# Side-chain swaps in a nanobody against a Spiroplasma KH domain-containing protein

The target, a KH domain-containing protein from an unclassified Spiroplasma: MMNYINTVKILISPIVKDINNIQIRMLNENDNELEILIMTSDSDLARLIGKKGLIIDSICRLVNVKASREQKRIKVSLEAFNE

The starting nanobody, numbered sequentially like the target: QVQLVESGGGLVQAGGSLRLSCAASERIRSLLLNGWFRQAPGKEREFVAAITSYSDRTDYADSVKGRFTISRDNNKNTISLQMNSLKPEDTAVYYCAAGRYTPDITAPSNYRHWGQGTQVTVSS

This is the structural model for those sequences.
Amino acid sequence: MMNYINTVKILISPIVKDINNIQIRMLNENDNELEILIMTSDSDLARLIGKKGLIIDSICRLVNVKASREQKRIKVSLEAFNE
Amino acid sequence: QVQLVESGGGLVQAGGSLRLSCAASERIRSLLLNGWFRQAPGKEREFVAAITSYSDRTDYADSVKGRFTISRDNNKNTISLQMNSLKPEDTAVYYCAAGRYTPDITAPSNYRHWGQGTQVTVSS
């Protein structure tokens, strides 16, 4: 559980402006599926998504390489902070 | 709470056009993923199109690609679906949906908010 949150944090740290303003939460956990939510500002959302979604798609694939070795599937989702 | 209300459905002849609109009760910026789904009688709800905030990504089901165009107007807080070259097999209830961004944009389970639907009927 904490290992996947830390993995996501490590992967996004070089992309975002200030990692300390990012919230990463586990939303759901069942037998083999986990959902990790990344909450951040508008500007960091654009950086994390990237052109045509290529950045976030790559993050999701990398997290799932680790997860598949542990027979888990990770769903990564993004949300803006409420204003 | 996000409330989504579709409009613009109706009866049209094959080859015709309709424009669906979806009004959101809250700013679209906080809902990063917006989509249109449809459900014909006796079938499961299927993905039609999606648009993502903060990127230039739009995606379409193969069956509508080149005929349908999704767009967003953040000032009017609306999501639209322009449907051209309509076919009888496009007949369905069309649903507007919104949710958090996730790479799997075609799964209905990834959309948290749904409208009540608008009927589109395409006559032969």
């Amino acid at each position: 559980m904490m290992n996947y949150i830390n993995t996501v944090k490590i992967l996004i740290s070089p992309i975002v402006k200030d990692i300390n303003n990012i919230q990463i939460r586990m939303l759901n956990e069942n037998d083999n599926e986990l959902e990790i939510l990344i909450m951040t500002s508008d500007s960091d959302l654009a950086r994390l998504i990237g052109k045509k979604g290529l950045i976030i798609d790559s993050i999701c694939r990398l997290v799932n390489v680790k997860a598949s070795r542990e027979q888990k599937r990770i769903k990564v989702s993004l949300e803006a902070f409420n204003e | 709470q996000v409330q989504l209300v579709e409009s613009g459905g109706g009866l049209v002849q094959a080859g015709g056009s309709l424009r669906l609109s979806c009004a959101a009760s809250e700013r679209i910026r906080s809902l990063l993923l917006n989509g249109w789904f449809r459900q014909a009688p006796g079938k499961e709800r299927e993905f039609v199109a999606a648009i993502t905030s903060y990127s230039d990504r739009t995606d379409y089901a193969d069956s509508v690609k080149g005929r349908f165009t999704i767009s967003r107007d953040n000032n009017k807080n609306t999501i639209s679906l322009q449907m051209n070259s309509l076919k009888p097999e496009d007949t369905a209830v069309y649903y507007c949906a919104a949710g958090r961004y996730t790479p799997d944009i075609t799964a209905p389970s990834n959309y948290r908010h749904w409208g009540q639907g608008t009927q589109v009927t395409v006559s032969s």

All structures and binding effects here were computed from predicted interfaces, and none was measured.

## D104N

The D104N mutant was predicted to bind about as well as the template, which was the starting nanobody. Neither Asp nor Asn at this CDR3 position held a steady contact with the target, so the lost charge apparently mattered little. The swap was not kept.

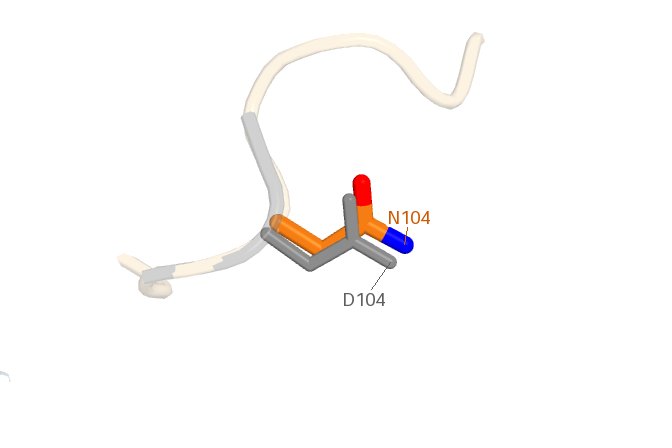
D104N, with the old side chain gray and the new one orange; target residues would be blue, but none is close enough to draw. Only one of the repeated predictions is pictured each time, with dashes for its possible hydrogen bonds; the text counts only contacts that most of the models share.

## S55R+R100K+Y101N

The model suggested that these swaps left affinity far lower. In the template's CDR3, Tyr101 lay against target Ile49, Ile56 and Leu78 and made a backbone-to-backbone hydrogen bond with Leu78. Binder Arg100 rested on target Ser77 and formed a salt bridge with Glu79, while CDR2's Ser55 grazed target Ile49. The mutant could not be placed reliably. Small, polar Asn seemed a poor cover for that hydrophobic patch, though the blame could not be divided among the swaps.

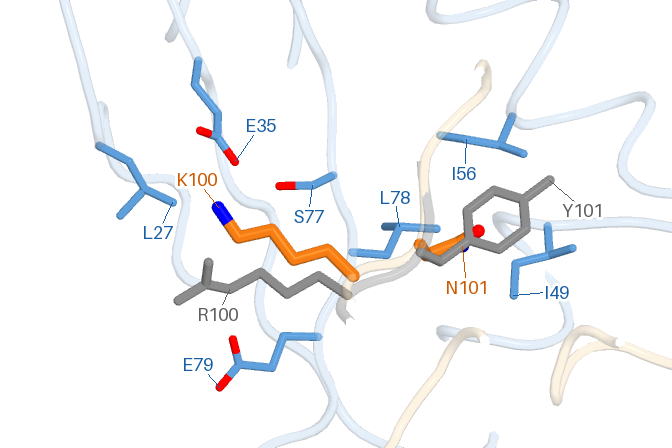
Y101N and R100K, laid onto the earlier pose, near target Ile49, Ile56, Ser77, Leu78 and Glu79.

## R112L

With R112L, binding would probably be unaffected. Neither side chain at this CDR3 position engaged the target steadily. Elsewhere, binder Ser30 gained a backbone hydrogen bond with target Ala80 and binder Thr102 settled against target Lys75, but binder Arg29 lost its salt bridge with target Asp42. The template stayed as it was.

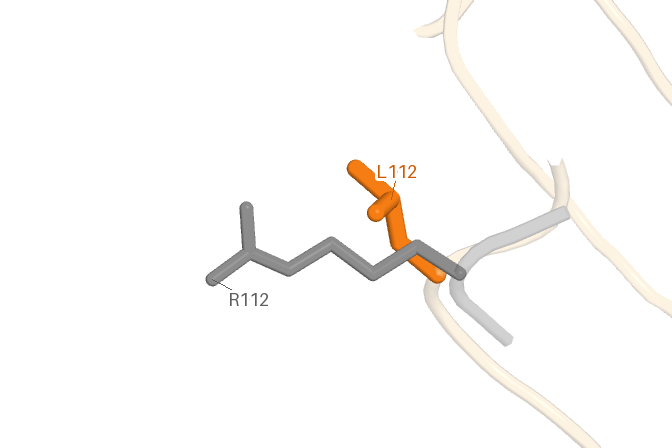
R112L, with no target residue near enough to draw.

## R29N+R100Q+Y101H

Relative to the template, predicted binding deteriorated, and no dependable pose emerged. Binder Arg29 in CDR1 and Arg100 had paired with target Asp42 and Glu79, and neutral amides cannot form such salt bridges. His101 also offered a smaller, more polar ring to the hydrophobic patch. Any of these could have contributed.

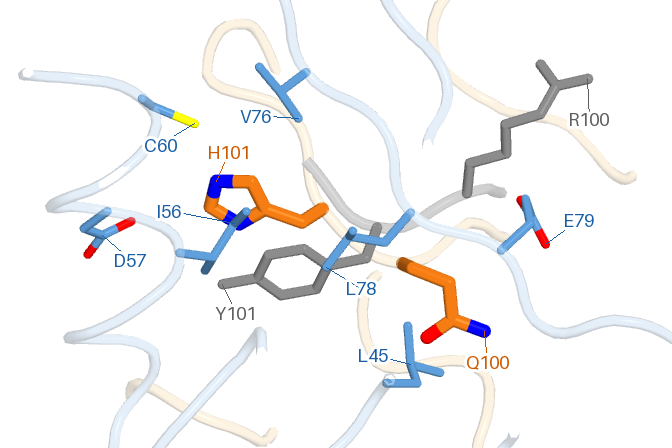
Y101H and R100Q beside target Leu45, Ile56, Leu78 and Glu79.

## R29Q+Y54N+R100H+P103Y

Binding-wise, this mutant was predicted to be impaired. Besides replacing the same two arginines, it removed CDR2's Tyr54, which had hydrogen-bonded to target Asp42 and leaned on Leu45. It also put a bulky ring where CDR3's Pro103 had fitted against target Asp57 and Cys60. The pose became uncertain, so the swaps could not be judged separately.

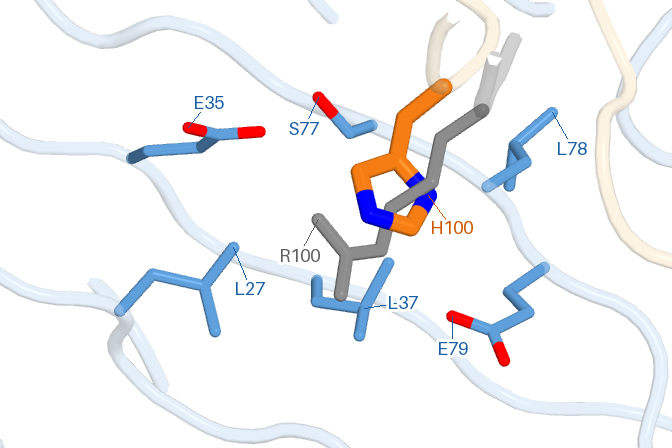
R100H near target Leu37, Ser77, Leu78 and Glu79.

## L32F+S53T+Y101W+S109D

For target binding, the computed result was a loss relative to the template. CDR1's Leu32 had nestled against target Leu45, Leu78 and Glu79, while binder Ser53 and Ser109 only brushed target Ile49 and Lys75, respectively. Larger rings at binder positions 32 and 101 may have crowded the surface around target Leu78, but there was no trustworthy pose to confirm it.

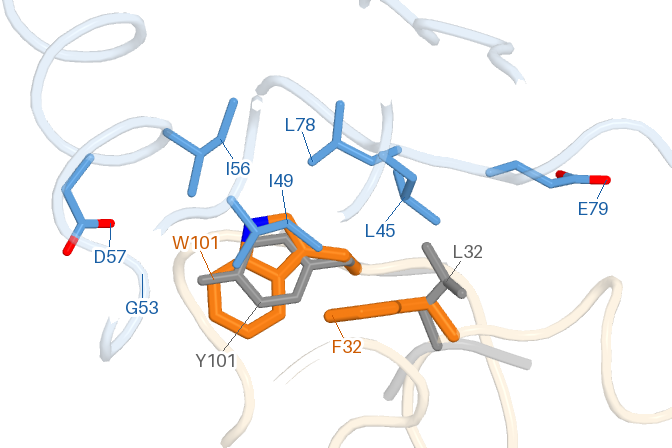
Y101W and L32F near target Leu45, Ile49, Ile56, Leu78 and Glu79.

## R27N+D56E+Y101L+T102S

This mutant was a weaker predicted binder than the template, with no settled placement on the target. Binder Arg27 and Asp56 had made no lasting contacts, whereas binder Thr102 had hydrogen-bonded to the backbone of target Val76 and touched Ser77. Ser kept that hydroxyl, so suspicion fell more on Leu101, which is hydrophobic but lacks tyrosine's flat ring and reach.

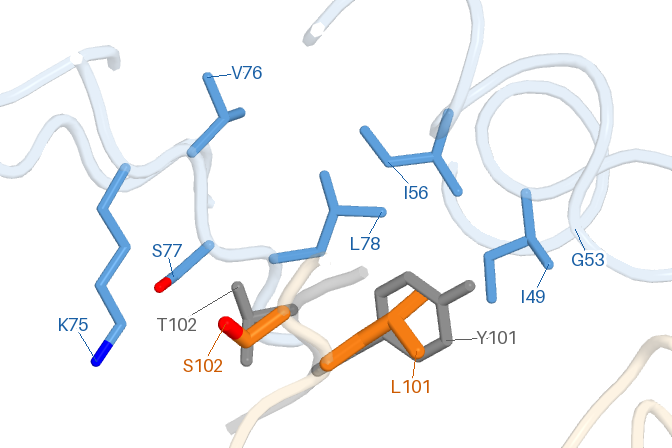
Y101L and T102S near target Ile49, Ile56, Val76, Ser77 and Leu78.

## Y54A+S55Y+Y101H+N110W

The model suggested that these swaps lowered affinity, and it found no convincing pose. Both binder tyrosines that had covered hydrophobic target residues were replaced, and a new ring at neighboring position 55 did not rescue the design. Trp also supplanted CDR3's Asn110, whose small amide had suited a hydrogen bond with target Lys75.

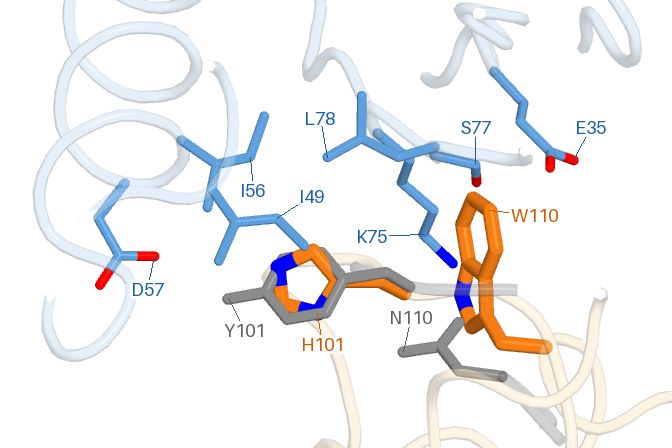
Y101H and N110W near target Ile49, Ile56, Lys75 and Leu78.

## R27Y+L32W+R100F

With these three aromatic swaps, binding would probably be compromised. Binder Phe100 had no charge to offer target Glu79, and Trp32 was much bulkier than the leucine that had fitted beside target Leu45 and Leu78. The pose was unreliable even with binder Tyr101 intact, suggesting that this tyrosine alone was not enough.

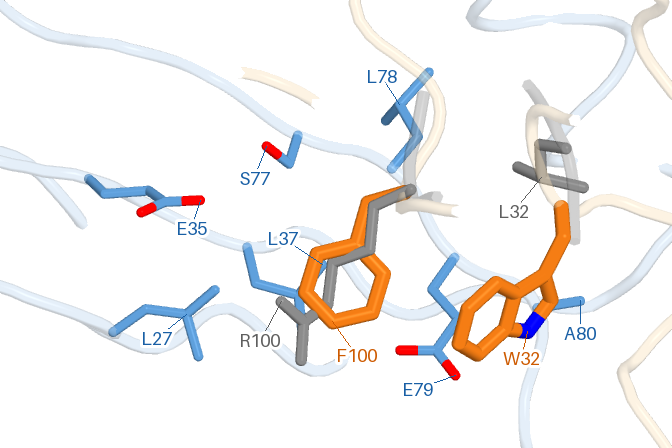
R100F and L32W near target Leu37, Ser77, Leu78 and Glu79.

## A107P

Predicted binding persisted essentially unchanged with A107P. Proline restricts the backbone, but neither residue at this CDR3 position made a stable target contact. The starting nanobody remained the template.

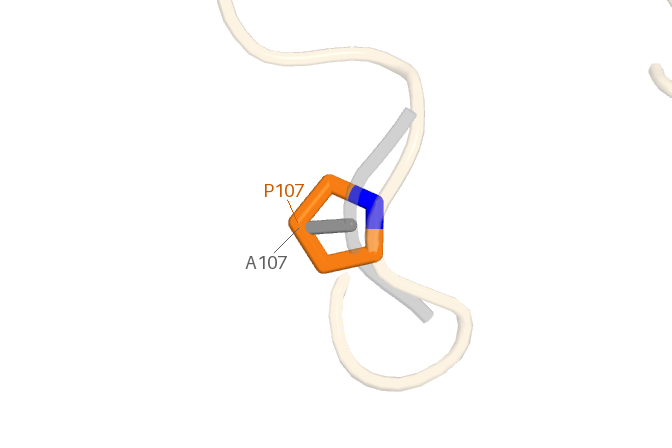
A107P, with no target residue within drawing range.

## N34L+T52G+A107P+R112L

Binding-wise, this mutant was predicted to be improved, and it became the template. None of the four positions held a steady target contact before or after, so contacts did not explain the gain. A107P and R112L had each been neutral alone, which pointed to N34L in CDR1, T52G in CDR2 or the combination, perhaps acting through loop shape.

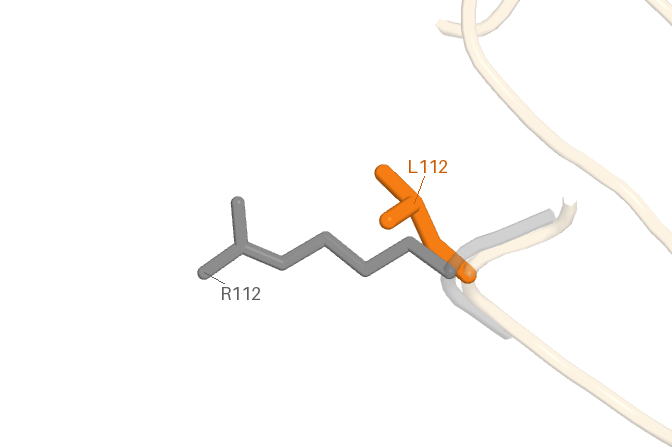
R112L in this mutant, with no target residue close enough to show.

## Y54H+S55T+R57H

The computed result for binding was parity with the template, which was retained. Binder His54 still lay against target Asp42 and Leu45 but lacked tyrosine's hydrogen bond to Asp42 and its contact with Ala46. Binder Arg57 had rested on target Lys52 and formed a salt bridge with target Asp57, whereas His57 merely skimmed Lys52 and Gly53.

New contacts may have offset these losses. Binder Thr55 sat more firmly on target Ile49, binder Ser30 made a backbone hydrogen bond with target Ala80, and binder Leu31 and Arg100 reached target Glu79 and Leu27, respectively.

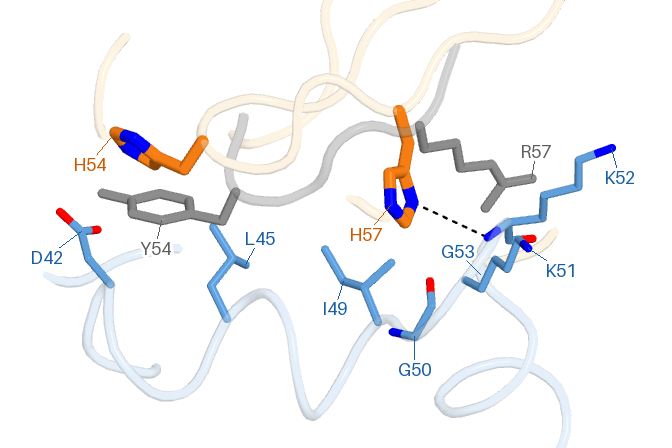
Y54H and R57H, with the old binder laid onto the new pose, near target Asp42, Leu45, Lys52 and Gly53.

## L32H+S53V+D104N

This mutant was a far stronger predicted binder and became the new template. Binder His32 kept leucine's contact with target Leu45, gave up those with Leu78 and Glu79, and added a hydrogen bond to Asp42. A small ring with polar nitrogens plausibly suited a spot where an acid adjoins a hydrophobic residue. Binder Val53 lightly touched target Ile49, and Asn104 made no steady contact. D104N had been neutral earlier, but neither of the other swaps was tested alone.

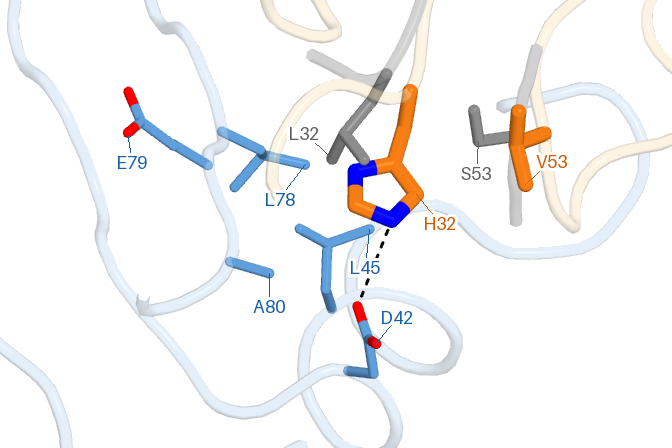
L32H and S53V near target Asp42, Leu45, Leu78 and Glu79.

## H32M+S55Q+R57Y+Y101H

The model suggested that these swaps left affinity lower, and the pose shifted. Binder Met32 lost histidine's contacts with target Asp42 and Leu45, and Gln55 lost serine's contact and backbone hydrogen bond with target Lys52. Binder Tyr57 lay against target Lys52 and Gly53 but could not form the salt bridge with target Asp57. Binder His101 held on to target Ile49 and Leu78, backbone bond included, but no longer reached Ile56.

Binder Tyr54 also came away from target Asp42 and Leu45. New links from binder Arg27 to target Asp42 and the Phe81 backbone, and from binder Leu31 to Asp42, apparently did not compensate.

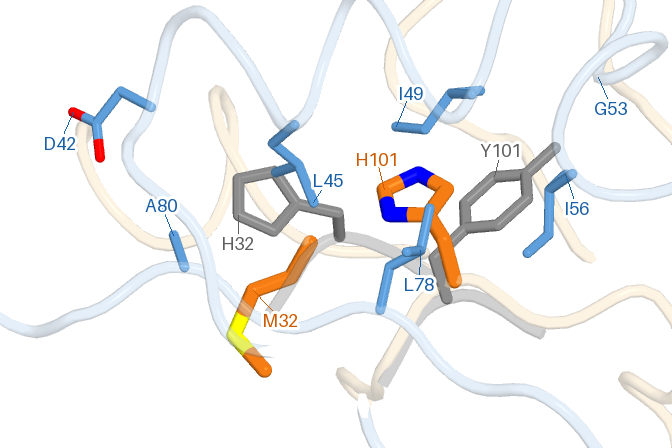
Y101H and H32M near target Asp42, Leu45, Ile49, Ile56 and Leu78.

## Y101W

With Y101W alone, binding would probably be severely compromised. Binder Tyr101 had spanned target Ile49, Ile56 and Leu78, and with Trp the model could no longer place the nanobody with confidence. Aromatic character was evidently insufficient. The wider indole may have fitted poorly or disturbed the backbone pairing with target Leu78.

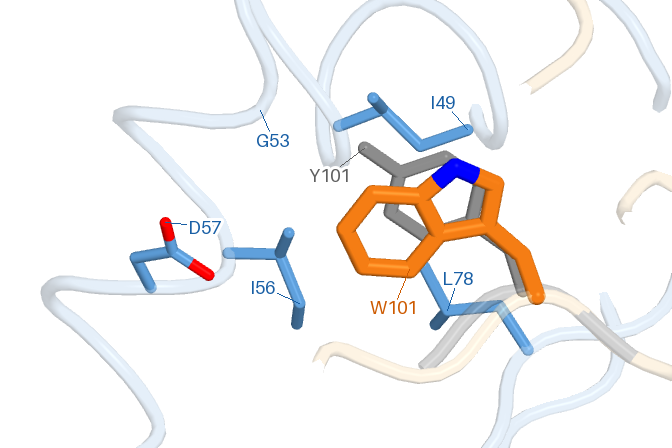
Y101W near target Ile49, Gly53, Ile56, Asp57 and Leu78.

## Y54S

Relative to the template, predicted binding deteriorated with Y54S. Binder Tyr54 had covered target Asp42, Leu45 and Ala46, and serine reached only Ala46. Binder Ser55 gained contact with target Ile49, while binder Pro103 lost touch with target Asp57. Since His54 had been tolerated in a combined mutant, a ring covering this target helix seemed to matter more than a hydroxyl.

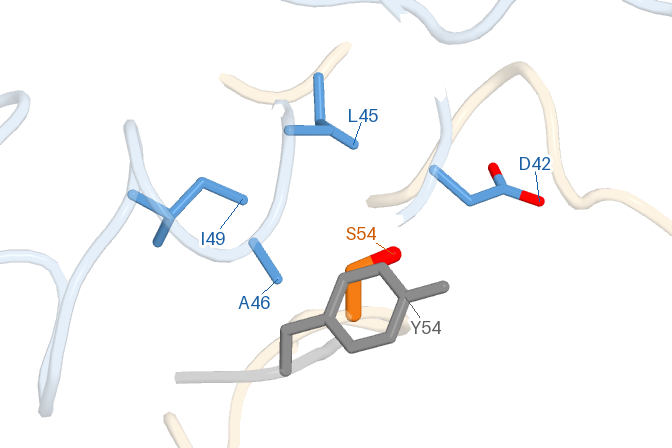
Y54S beside target Asp42, Leu45, Ala46 and Ile49.

## I105G

Binding-wise, the I105G mutant was predicted to be improved, and it became the template. Neither residue at this CDR3 position contacted the target steadily, and contacts from binder Arg57 to target Lys52 and binder Pro103 to target Asp57 actually disappeared. The contacts therefore did not account for the gain. Glycine may have let the loop adopt a more comfortable shape.

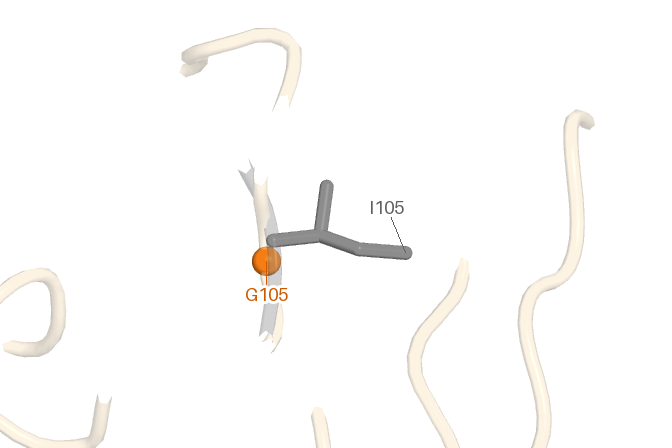
I105G, with no target residue near enough to appear.

## V53S+Y54D+S55I+N110Q

For binding, the computed result was a large loss relative to the template, with no credible pose. Binder Tyr54 had hydrogen-bonded to target Asp42 and covered Leu45, Ala46 and Ile49. Asp removed that ring and probably set a negative charge beside the target's acid. The other swaps altered binder residues that had touched target Ile49 (Val53), Lys52 (Ser55) and Lys75 (Asn110), so they may have shared the blame.

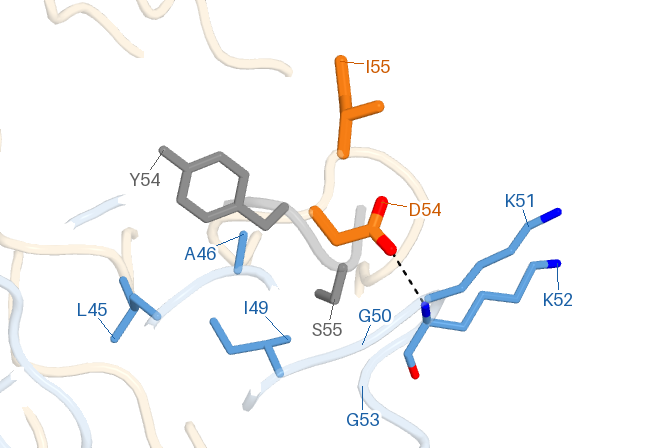
Y54D and S55I near target Leu45, Ala46, Ile49 and Lys52.

## Y101V

The Y101V mutant was a far weaker predicted binder than the template, and its pose was unresolved. Valine is hydrophobic but probably too short to span target Ile49, Ile56 and Leu78. Together with Y101W, this suggested that the site favored tyrosine's particular size and shape.

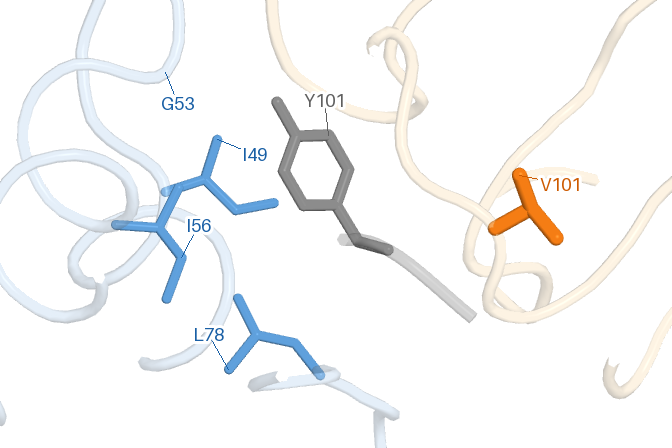
Y101V, laid onto the earlier pose, near target Ile49, Gly53, Ile56 and Leu78.

## The final design and what the target favors

The best design carried L32H+N34L+T52G+S53V+D104N+I105G+A107P+R112L. It had a confidently modelled interface and was predicted to bind far better than the start.

Its sequence: QVQLVESGGGLVQAGGSLRLSCAASERIRSLHLLGWFRQAPGKEREFVAAIGVYSDRTDYADSVKGRFTISRDNNKNTISLQMNSLKPEDTAVYYCAAGRYTPNGTPPSNYLHWGQGTQVTVSS

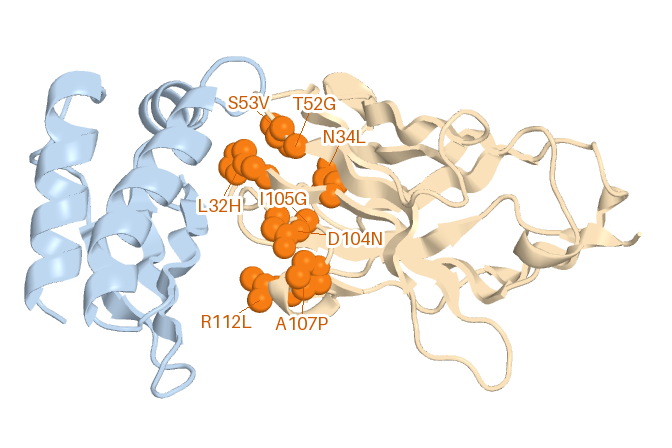
The final complex, with the target pale blue, the binder pale orange and side chains that differ from the start as orange spheres.

The predictions favored tyrosine at binder position 101, covering target Ile49, Ile56 and Leu78 and pairing with the Leu78 backbone. Around it in CDR3, they favored keeping Arg100 for the salt bridge to target Glu79, Thr102 for the Val76 backbone, Pro103 against Ile56 and Cys60, and Asn110 for Lys75. Those four were only changed in combination, so their individual importance was less certain.

Around target Asp42 and Leu45, the predictions favored rings able to hydrogen-bond, namely binder His32 and Tyr54. Binder Ser30 bonded to the target Ala80 backbone, Ser55 touched target Lys52, and Arg57 paired with target Asp57, although the last two were replaced in one mutant without a net predicted cost. Residues with no steady target contact also mattered, most clearly glycine at binder position 105.

The predictions argued against enlarging or shrinking binder Tyr101, putting a small or acidic side chain at position 54, or replacing several of the main CDR3 and CDR1 contacts at once.